Shaping a nanobody against a Sphingomonas TonB domain

The target is a TonB C-terminal domain-containing protein from Sphingomonas, and the sequence here may be just one domain of it. The site combines a helical surface with a neighboring strand and a few loop residues.

Target sequence: MDWTTLPDLPYRTAPQMTPAMHDWARGQVRARKCRARRLVDGRPAVRVEVAVLVHSEDGVRATIPRAIGCPSIEQYAAGLVAGFSRNNLTQRTAAPGAAWYRATVTFAWRQ

Starting nanobody sequence: EVQLVESGGGLVQAGGSLRLSCVASGITSGNFFAAWYRQPPGNERDWVATINYDMKFYADSVKGRFTVSRDNAKNTLYLQMNSLEPEDTATYYCWDFLRGIWGQGTLVTVSS

Predicted complex (target, then binder):
């Protein structure tokens, strides 16, 4: 998979993260199951890219997280993207069959 | 309103098998992404297996021994666990990604 060439997943409405989603990721980092980076505003964060397979007639067919060494957070992010994309993509599918897109989930919290 | 209820846990000897079930109550149509996590005693929850539409994924520690499946008509997720080892001892949780909810857990104890 060449991640640098994936187009962004075209959400109809931008998804919203909940505090519980962020807190879950914080717990994983506190347990040393993942390594956080810092955002510009100083908050620790984990960023997960997710490849999304979209079929022109059937919608989303897969969500596959990019490996970052954090399998639990990776699978959690892939599941969130599956939920965010349900009935929430624009009608701009260009090719017949299926195409891959990229979605990004950023977990961030206050220290 | 949606609840997830895990069952099928118990005490089993190493090398044995168990099948866990996770039943979703309420309206769950279109649920194509679900997962099993487990929490060993004194540790955080670890990912075990995911069913992702038509695809199945497994943690390295369980590949070849565990199989995830689902029955959409019954709103039930299954985890078939074979060749169990003492390191598989944990409370097993199902997770519904669409609603962000966890079940209450079912305890699996594998004795040597």
């Amino acid at each position: 998979m060449d991640w640098t060439t994936l187009p962004d997943l075209p959400y109809r409405t931008a998804p919203q993260m909940t505090p519980a989603m962020h807190d879950w990721a914080r717990g994983q980092v506190r347990a040393r199951k993942c390594r956080a980076r810092r955002l510009v505003d100083g908050r620790p964060a984990v960023r997960v890219e997710v490849a999304v397979l979209v079929h022109s007639e059937d919608g989303v067919r897969a969500t596959i997280p990019r490996a970052i060494g954090c399998p639990s957070i990776e699978q959690y992010a892939a599941g969130l993207v599956a939920g965010f994309s349900r009935n929430n993509l624009t009608q701009r599918t260009a090719a017949p069959g299926a195409a891959w897109y990229r979605a990004t989930v950023t977990f961030a919290w206050r220290q | 309103e949606v609840q997830l209820v895990e069952s099928g846990g118990g005490l089993v000897q190493a090398g044995g098998s168990l099948r866990l079930s996770c039943v979703a109550s309420g309206i769950t149509s279109g649920n194509f992404f679900a997962a099993w996590y487990r929490q060993p005693p004194g540790n955080e929850r670890d990912w075990v297996a995911t069913i992702n539409y038509d695809m199945k994924f497994y943690a390295d520690s369980v590949k070849g021994r565990f199989t995830v499946s689902r029955d959409n008509a019954k709103n039930t997720l299954y985890l078939q666990m074979n060749s169990l080892e003492p390191e598989d001892t944990a409370t097993y949780y199902c997770w519904d990604f669409l609603r962000g909810i966890w079940g209450q857990g079912t305890l699996v104890t594998v004795s040597s």

Numbering runs sequentially along each chain and follows no antibody scheme. All structures and outcomes here are computed predictions, with no experiment behind them.

At the start, the binder's framework residues Y37 and W47 meet the target helices around W24, S72 and Q75, while binder D46 pairs with target K33. The binder's CDR2 loop lies along the target strand from R61 to I64. Its CDR1 and CDR3 loops face the target stretch from Y76 to R86. Each variant is made from, and compared with, the best design so far, called the template.

1. The replacement D54W puts a large aromatic side chain in CDR2, where the aspartate has no steady contact with the target. Does this variant hold on more tightly? Seemingly not; its predicted grip loosens greatly, and the template stays. The variant cannot be placed on the target with confidence, so there are no contacts to explain the drop. The loop may have trouble accommodating the bulk, or it may miss the negative charge.

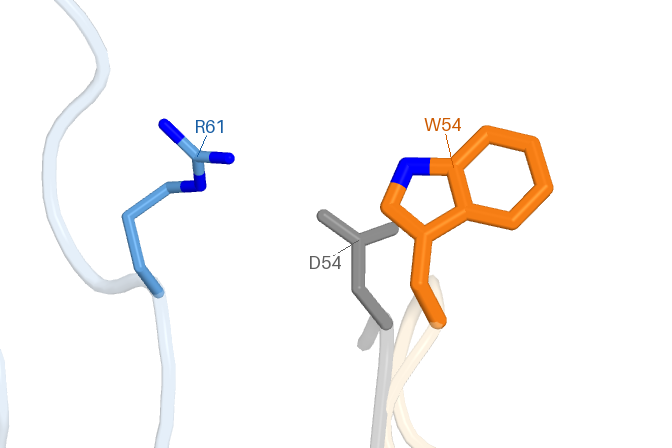
D54W is laid onto the template's pose near target R61, with the old side chain gray, the new one orange and the target blue. In every panel, a dashed line is a polar contact in that particular model; the discussion ignores those that don't recur across predictions.

2. Imagine a variant that differs only by G30D in CDR1 and F57L in CDR2, where G30 grazes target R86 and F57 grazes target Q75. How would its affinity compare? It is predicted to be higher, and both replacements enter the template. L57 still only brushes target Q75, and D30 has no steady partner in this structure. The contacts do not explain the gain, and neither replacement can be credited alone.

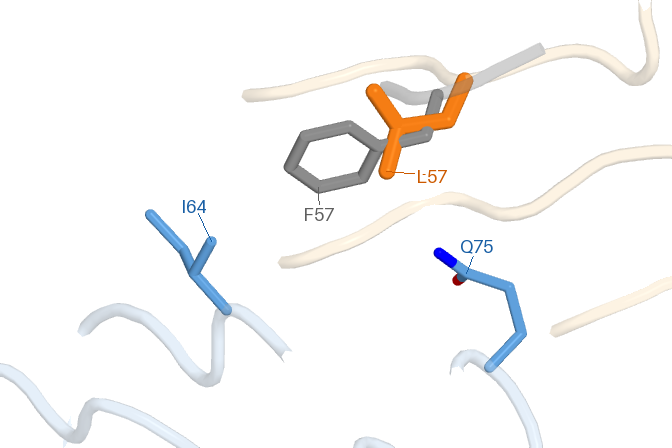
F57L is shown with target I64 and Q75.

3. In CDR2, Y53 rests against target V60 and R61. Is the Y53E variant a stronger binder than the template? No, it is predicted to be far weaker and is dropped. E53 forms a salt bridge with target R61 but loses the ring's packing. New backbone hydrogen bonds appear elsewhere, while binder F33 leaves target A82 and binder E44 leaves target A31. A charge pair seems a poor substitute for covering this patch.

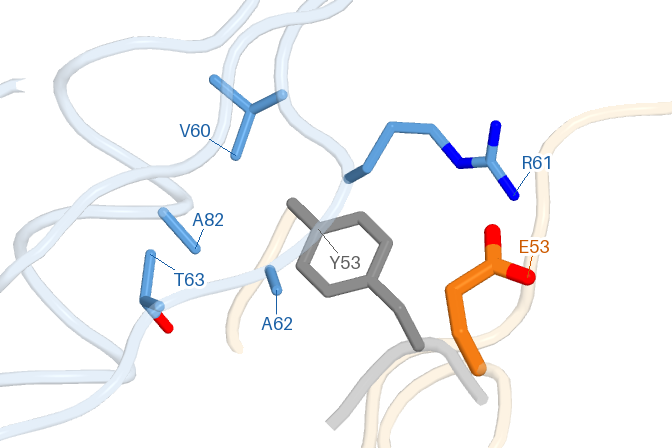
Y53E is shown with target V60, R61 and A62.

4. F32S trades a CDR1 ring with no lasting target contact for a small polar side chain. Does this variant hold on more tightly? Seemingly yes; its predicted grip improves, and it becomes the template. S32 has no lasting contact either, so the cause is unclear. An effect on the loop's shape is one possibility.

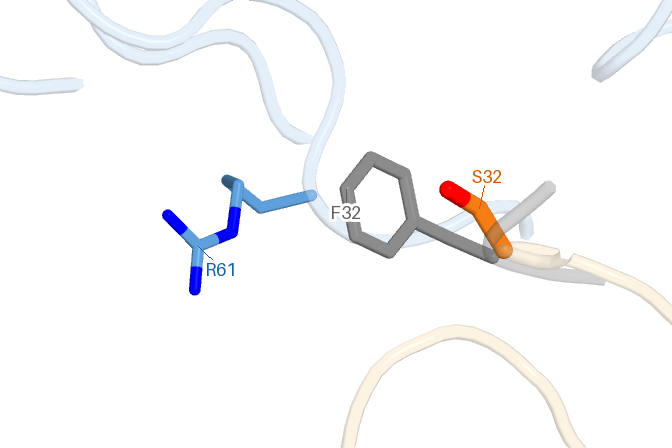
F32S is shown with target R61.

5. Suppose the only change is N52F, at a CDR2 asparagine that hydrogen-bonds to the backbone of target T63. How would affinity compare? It is predicted to be much lower, so N52 stays. The ring reaches target V60, R61, A62 and A82 but cannot make the hydrogen bond. Binder Y53 also loses target V60 and A62, and binder M55 loses target I64, which suggests that the ring gains its contacts at its neighbors' expense.

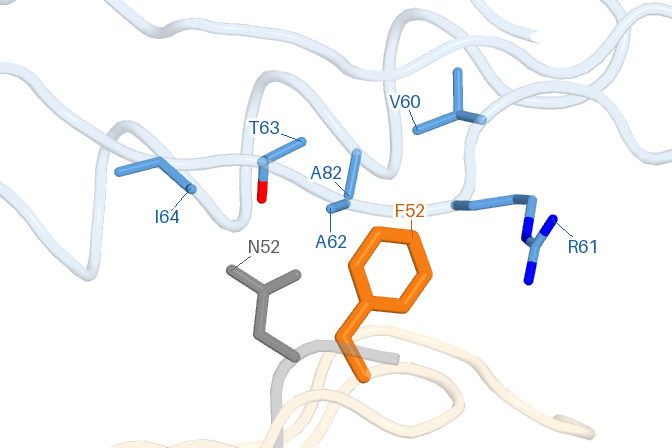
N52F is shown with target V60 through I64 and A82.

6. N52S puts a smaller polar residue in place of the same asparagine, the partner of target T63's backbone. Is this variant a stronger binder? No, it is modelled as weaker and is set aside. Serine only skims target T63, probably because it is too short to keep the bond. Excess bulk is therefore unlikely to be the only concern at this position.

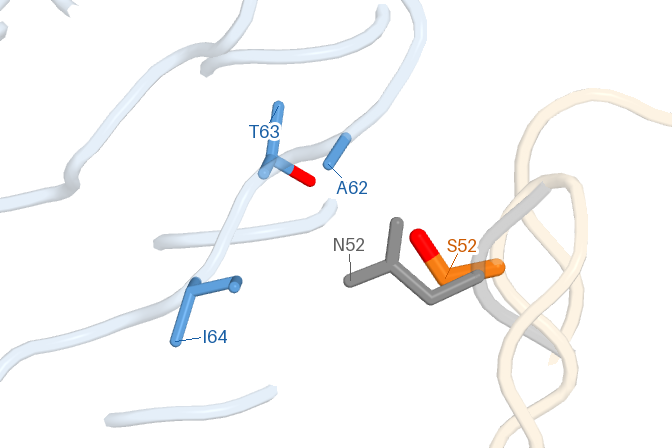
N52S is shown with target A62, T63 and I64.

7. In the current template, D30 of CDR1 lies against target R86 and forms a salt bridge with it. Does the D30E variant, one carbon longer, hold on more tightly? Seemingly not; its predicted grip stays similar, and D30 is kept. E30 retains the salt bridge without the packing, suggesting that either acid can serve beside this flexible arginine.

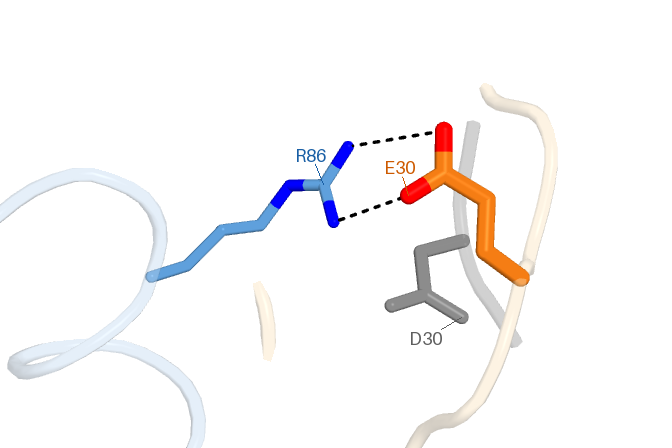
D30E is shown with target R86.

8. Picture N52F together with M55R in CDR2, where N52 bonds to the backbone of target T63 and M55 leans on target I64. How would affinity compare? The computed affinity is far lower, and the template stands. R55 still meets target I64. F52 again covers target V60, R61, A62 and A82, while binder Y53 loses target A62. Since N52F alone causes a large drop, this says little about M55R except that it offers no rescue.

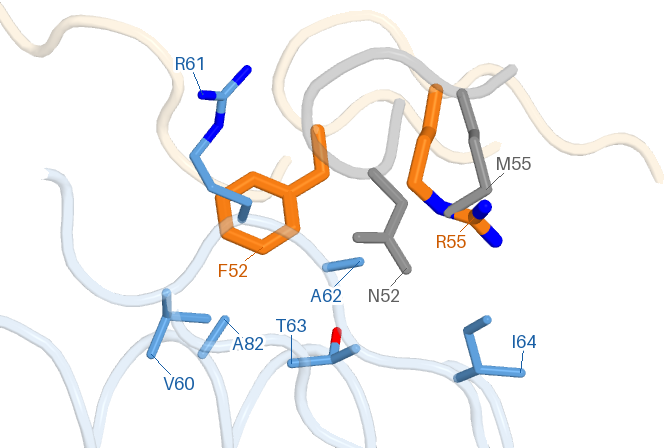
N52F and M55R are shown with target V60 through I64 and A82.

9. This variant combines D30E with Y53D, changing the CDR1 partner of target R86 and the CDR2 ring that covers target V60, R61 and A62. Is it a stronger binder? No, it is expected to be far weaker, and neither replacement is kept. E30 hardly reaches target R86, D53 forms a salt bridge with target R61, and binder F33 shifts its contacts from target A78 and G79 to V60 and R61. D30E alone changes little, so Y53D is the likely cause, echoing Y53E.

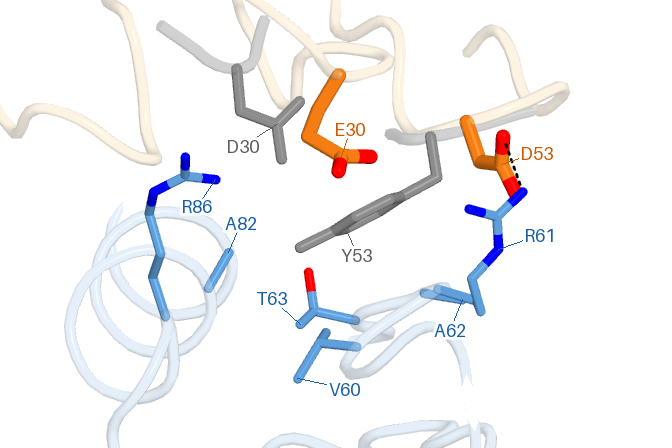
Y53D and D30E are shown with target V60, R61, A62 and R86.

10. In CDR3, F97 lies over the small helical residues G79, A82 and G83 of the target. Does the F97P variant hold on more tightly? Seemingly yes; it is predicted to bind better and becomes the template. P97 touches only target G79, but neighboring binder L98 now reaches target A82. Proline may steady the loop by restricting its backbone, or its compact ring may leave room for the leucine.

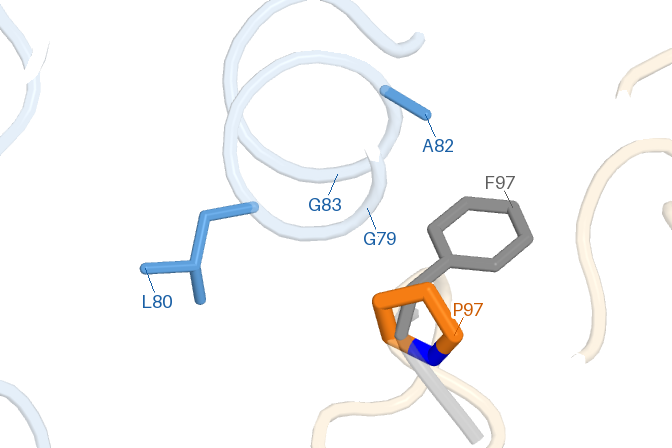
F97P is shown with target G79, L80, A82 and G83.

11. Imagine making P97L and L98W together in CDR3. P97 sits on target G79, while L98 contacts target A82 and R86 and hydrogen-bonds to R86 through its own backbone. How would affinity compare? It is predicted to fall sharply, so the template is unchanged. L97 meets target G79 and A82, whereas W98 keeps only the packing against target R86. The larger pair may fit poorly against the helix, though the two effects cannot be separated.

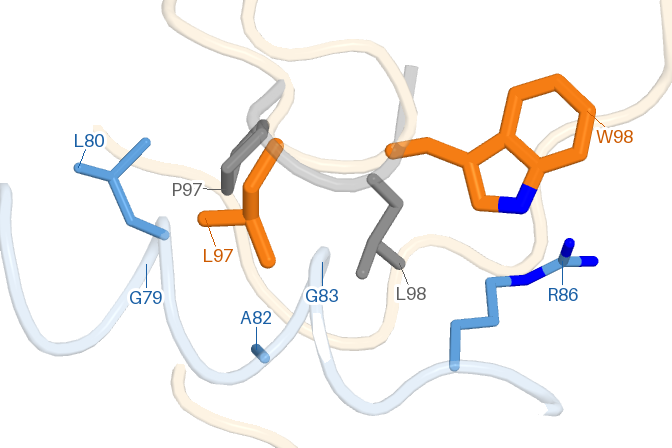
P97L and L98W are shown with target G79, A82, G83 and R86.

12. S29D alters a CDR1 serine that just brushes target R86, and N52Y alters the CDR2 partner of target T63's backbone. Is a variant with both a stronger binder? No, it is predicted to be weaker and is discarded. D29 gains a salt bridge with target R86, and Y52 touches target R61, A62, T63 and A82 without the original hydrogen bond. Framework contacts also rearrange, with binder Y37 losing target S72. The other results at position 52 point toward N52Y, but the share of S29D is unknown.

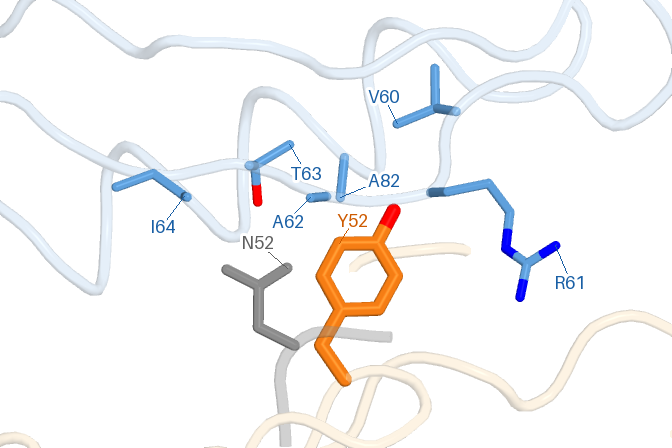
N52Y is shown with target R61, A62, T63 and A82.

13. W95V and L98T shrink two CDR3 residues: W95 spans target Y76, G79 and L80, and L98 engages target A82 and R86. Does this variant hold on more tightly? Seemingly not; its modelled grip loosens greatly, and it is left behind. T98 touches target A82 and G83 and hydrogen-bonds to R86, but V95 finds no steady partner. Losing the broad tryptophan surface is a plausible cause, although neither replacement is tested alone.

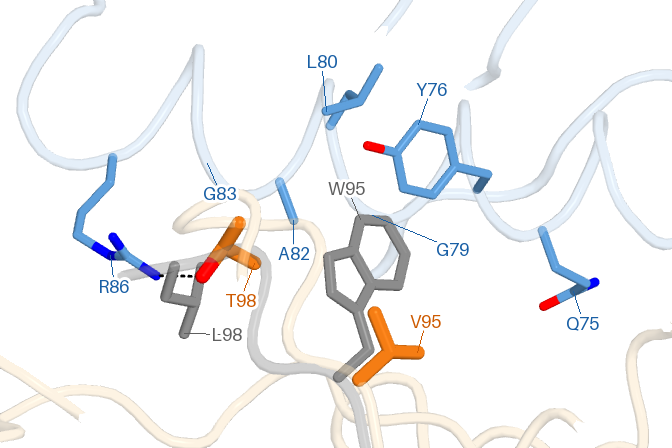
W95V and L98T are shown with target Y76, G79, L80, A82, G83 and R86.

14. Consider M55Y alone, at the CDR2 methionine that rests on target I64. How would affinity compare? It is predicted to be roughly unchanged, and the template keeps M55. Y55 lies against target A62 instead, apparently exchanging one nonpolar contact for another of similar value.

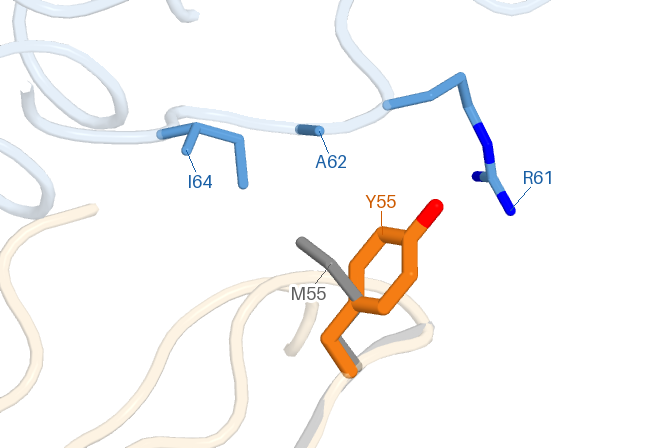
M55Y is shown with target R61, A62 and I64.

15. Y53M puts a flexible, nonpolar side chain in place of the CDR2 ring over target V60, R61 and A62. Is this variant a stronger binder? No, its computed binding is weaker, and Y53 stays. M53 holds only target R61. The setback is smaller than with the acidic replacements, perhaps because methionine preserves part of the packing.

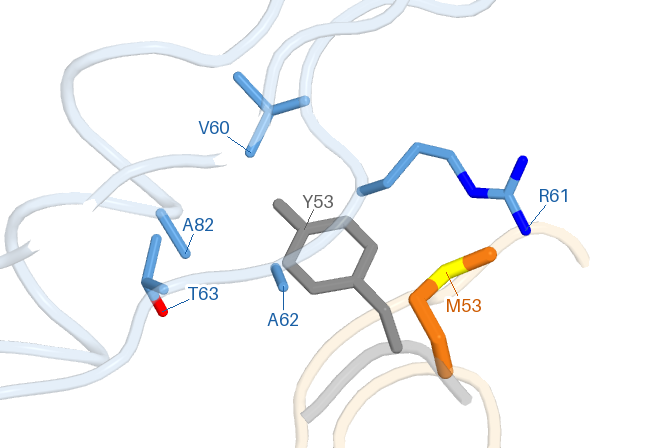
Y53M is shown with target V60, R61 and A62.

16. Y53G removes altogether the side chain that covers target V60, R61 and A62. Does this variant hold on more tightly? Seemingly not; its predicted grip is far looser, and it is rejected. G53 makes no stable contact. Some framework contacts are gained, but binder D30 loses its salt bridge with target R86 and binder F33 loses target A82. The tyrosine may thus help seat the binder beyond its own patch.

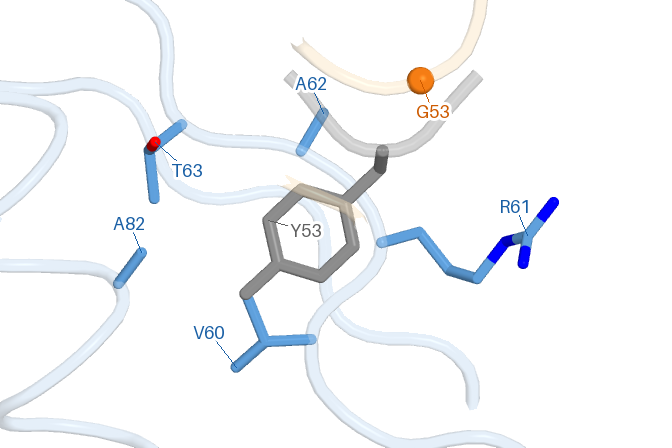
Y53G is shown with target V60, R61, A62 and A82.

17. Imagine changing only F33, the CDR1 ring that lies across target A78, G79 and A82. How would the affinity of F33L compare? It is predicted to be much lower, so F33 stays. L33 keeps target G79 and A82 but misses A78. That modest change hardly explains so large a drop, though a flat ring may cover these small residues better than a branched side chain.

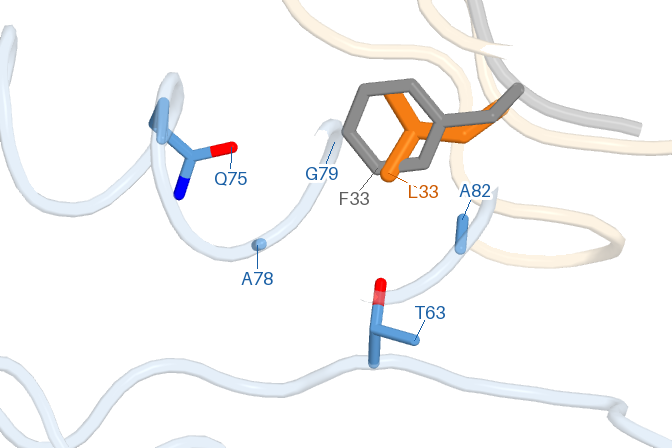
F33L is shown with target A78, G79 and A82.

The best design overall is variant 10, which carries G30D, F32S, F57L and F97P. It is predicted to bind far better than the starting nanobody, and its interface is modelled with confidence.

Final sequence: EVQLVESGGGLVQAGGSLRLSCVASGITSDNSFAAWYRQPPGNERDWVATINYDMKLYADSVKGRFTVSRDNAKNTLYLQMNSLEPEDTATYYCWDPLRGIWGQGTLVTVSS

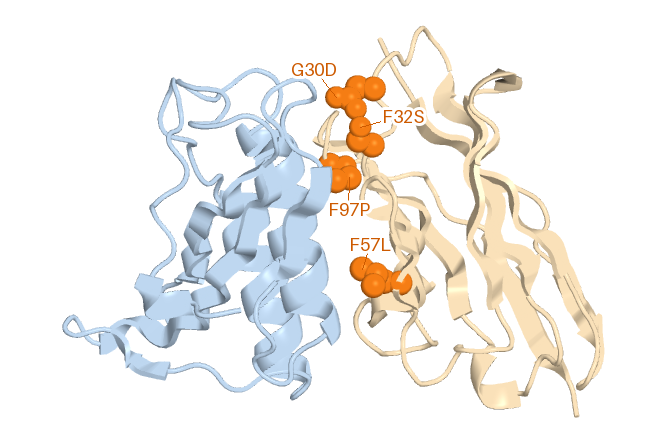
The final complex is shown with the target pale blue, the binder pale orange and the side chains that differ from the start as orange spheres.

Along the target helix, the predictions favor broad aromatic side chains: binder F33 over target A78, G79 and A82, and probably binder W95 over target Y76, G79 and L80. Beside them, they favor a compact proline at binder position 97, with L98 reaching target A82 and R86. Either acid at binder position 30 can pair with target R86. The binder's framework residues Y37, E44, R45, D46, W47 and W102 cover the rest of the helical surface and target K33, though no variant tests them.

Along the target strand, the predictions favor asparagine at binder position 52 to bond with the backbone of target T63, and tyrosine at 53 to cover target V60, R61 and A62. Binder D54, which pairs with target R61 in the final design, is preferred to tryptophan, while position 55 accepts methionine or tyrosine. Binder S32 is favored without an evident contact, and L57 is supported only in company with D30. The predictions argue against rings or serine at binder position 52, against giving up the rings at 33 and 53, and against accepting a new salt bridge at the cost of close packing.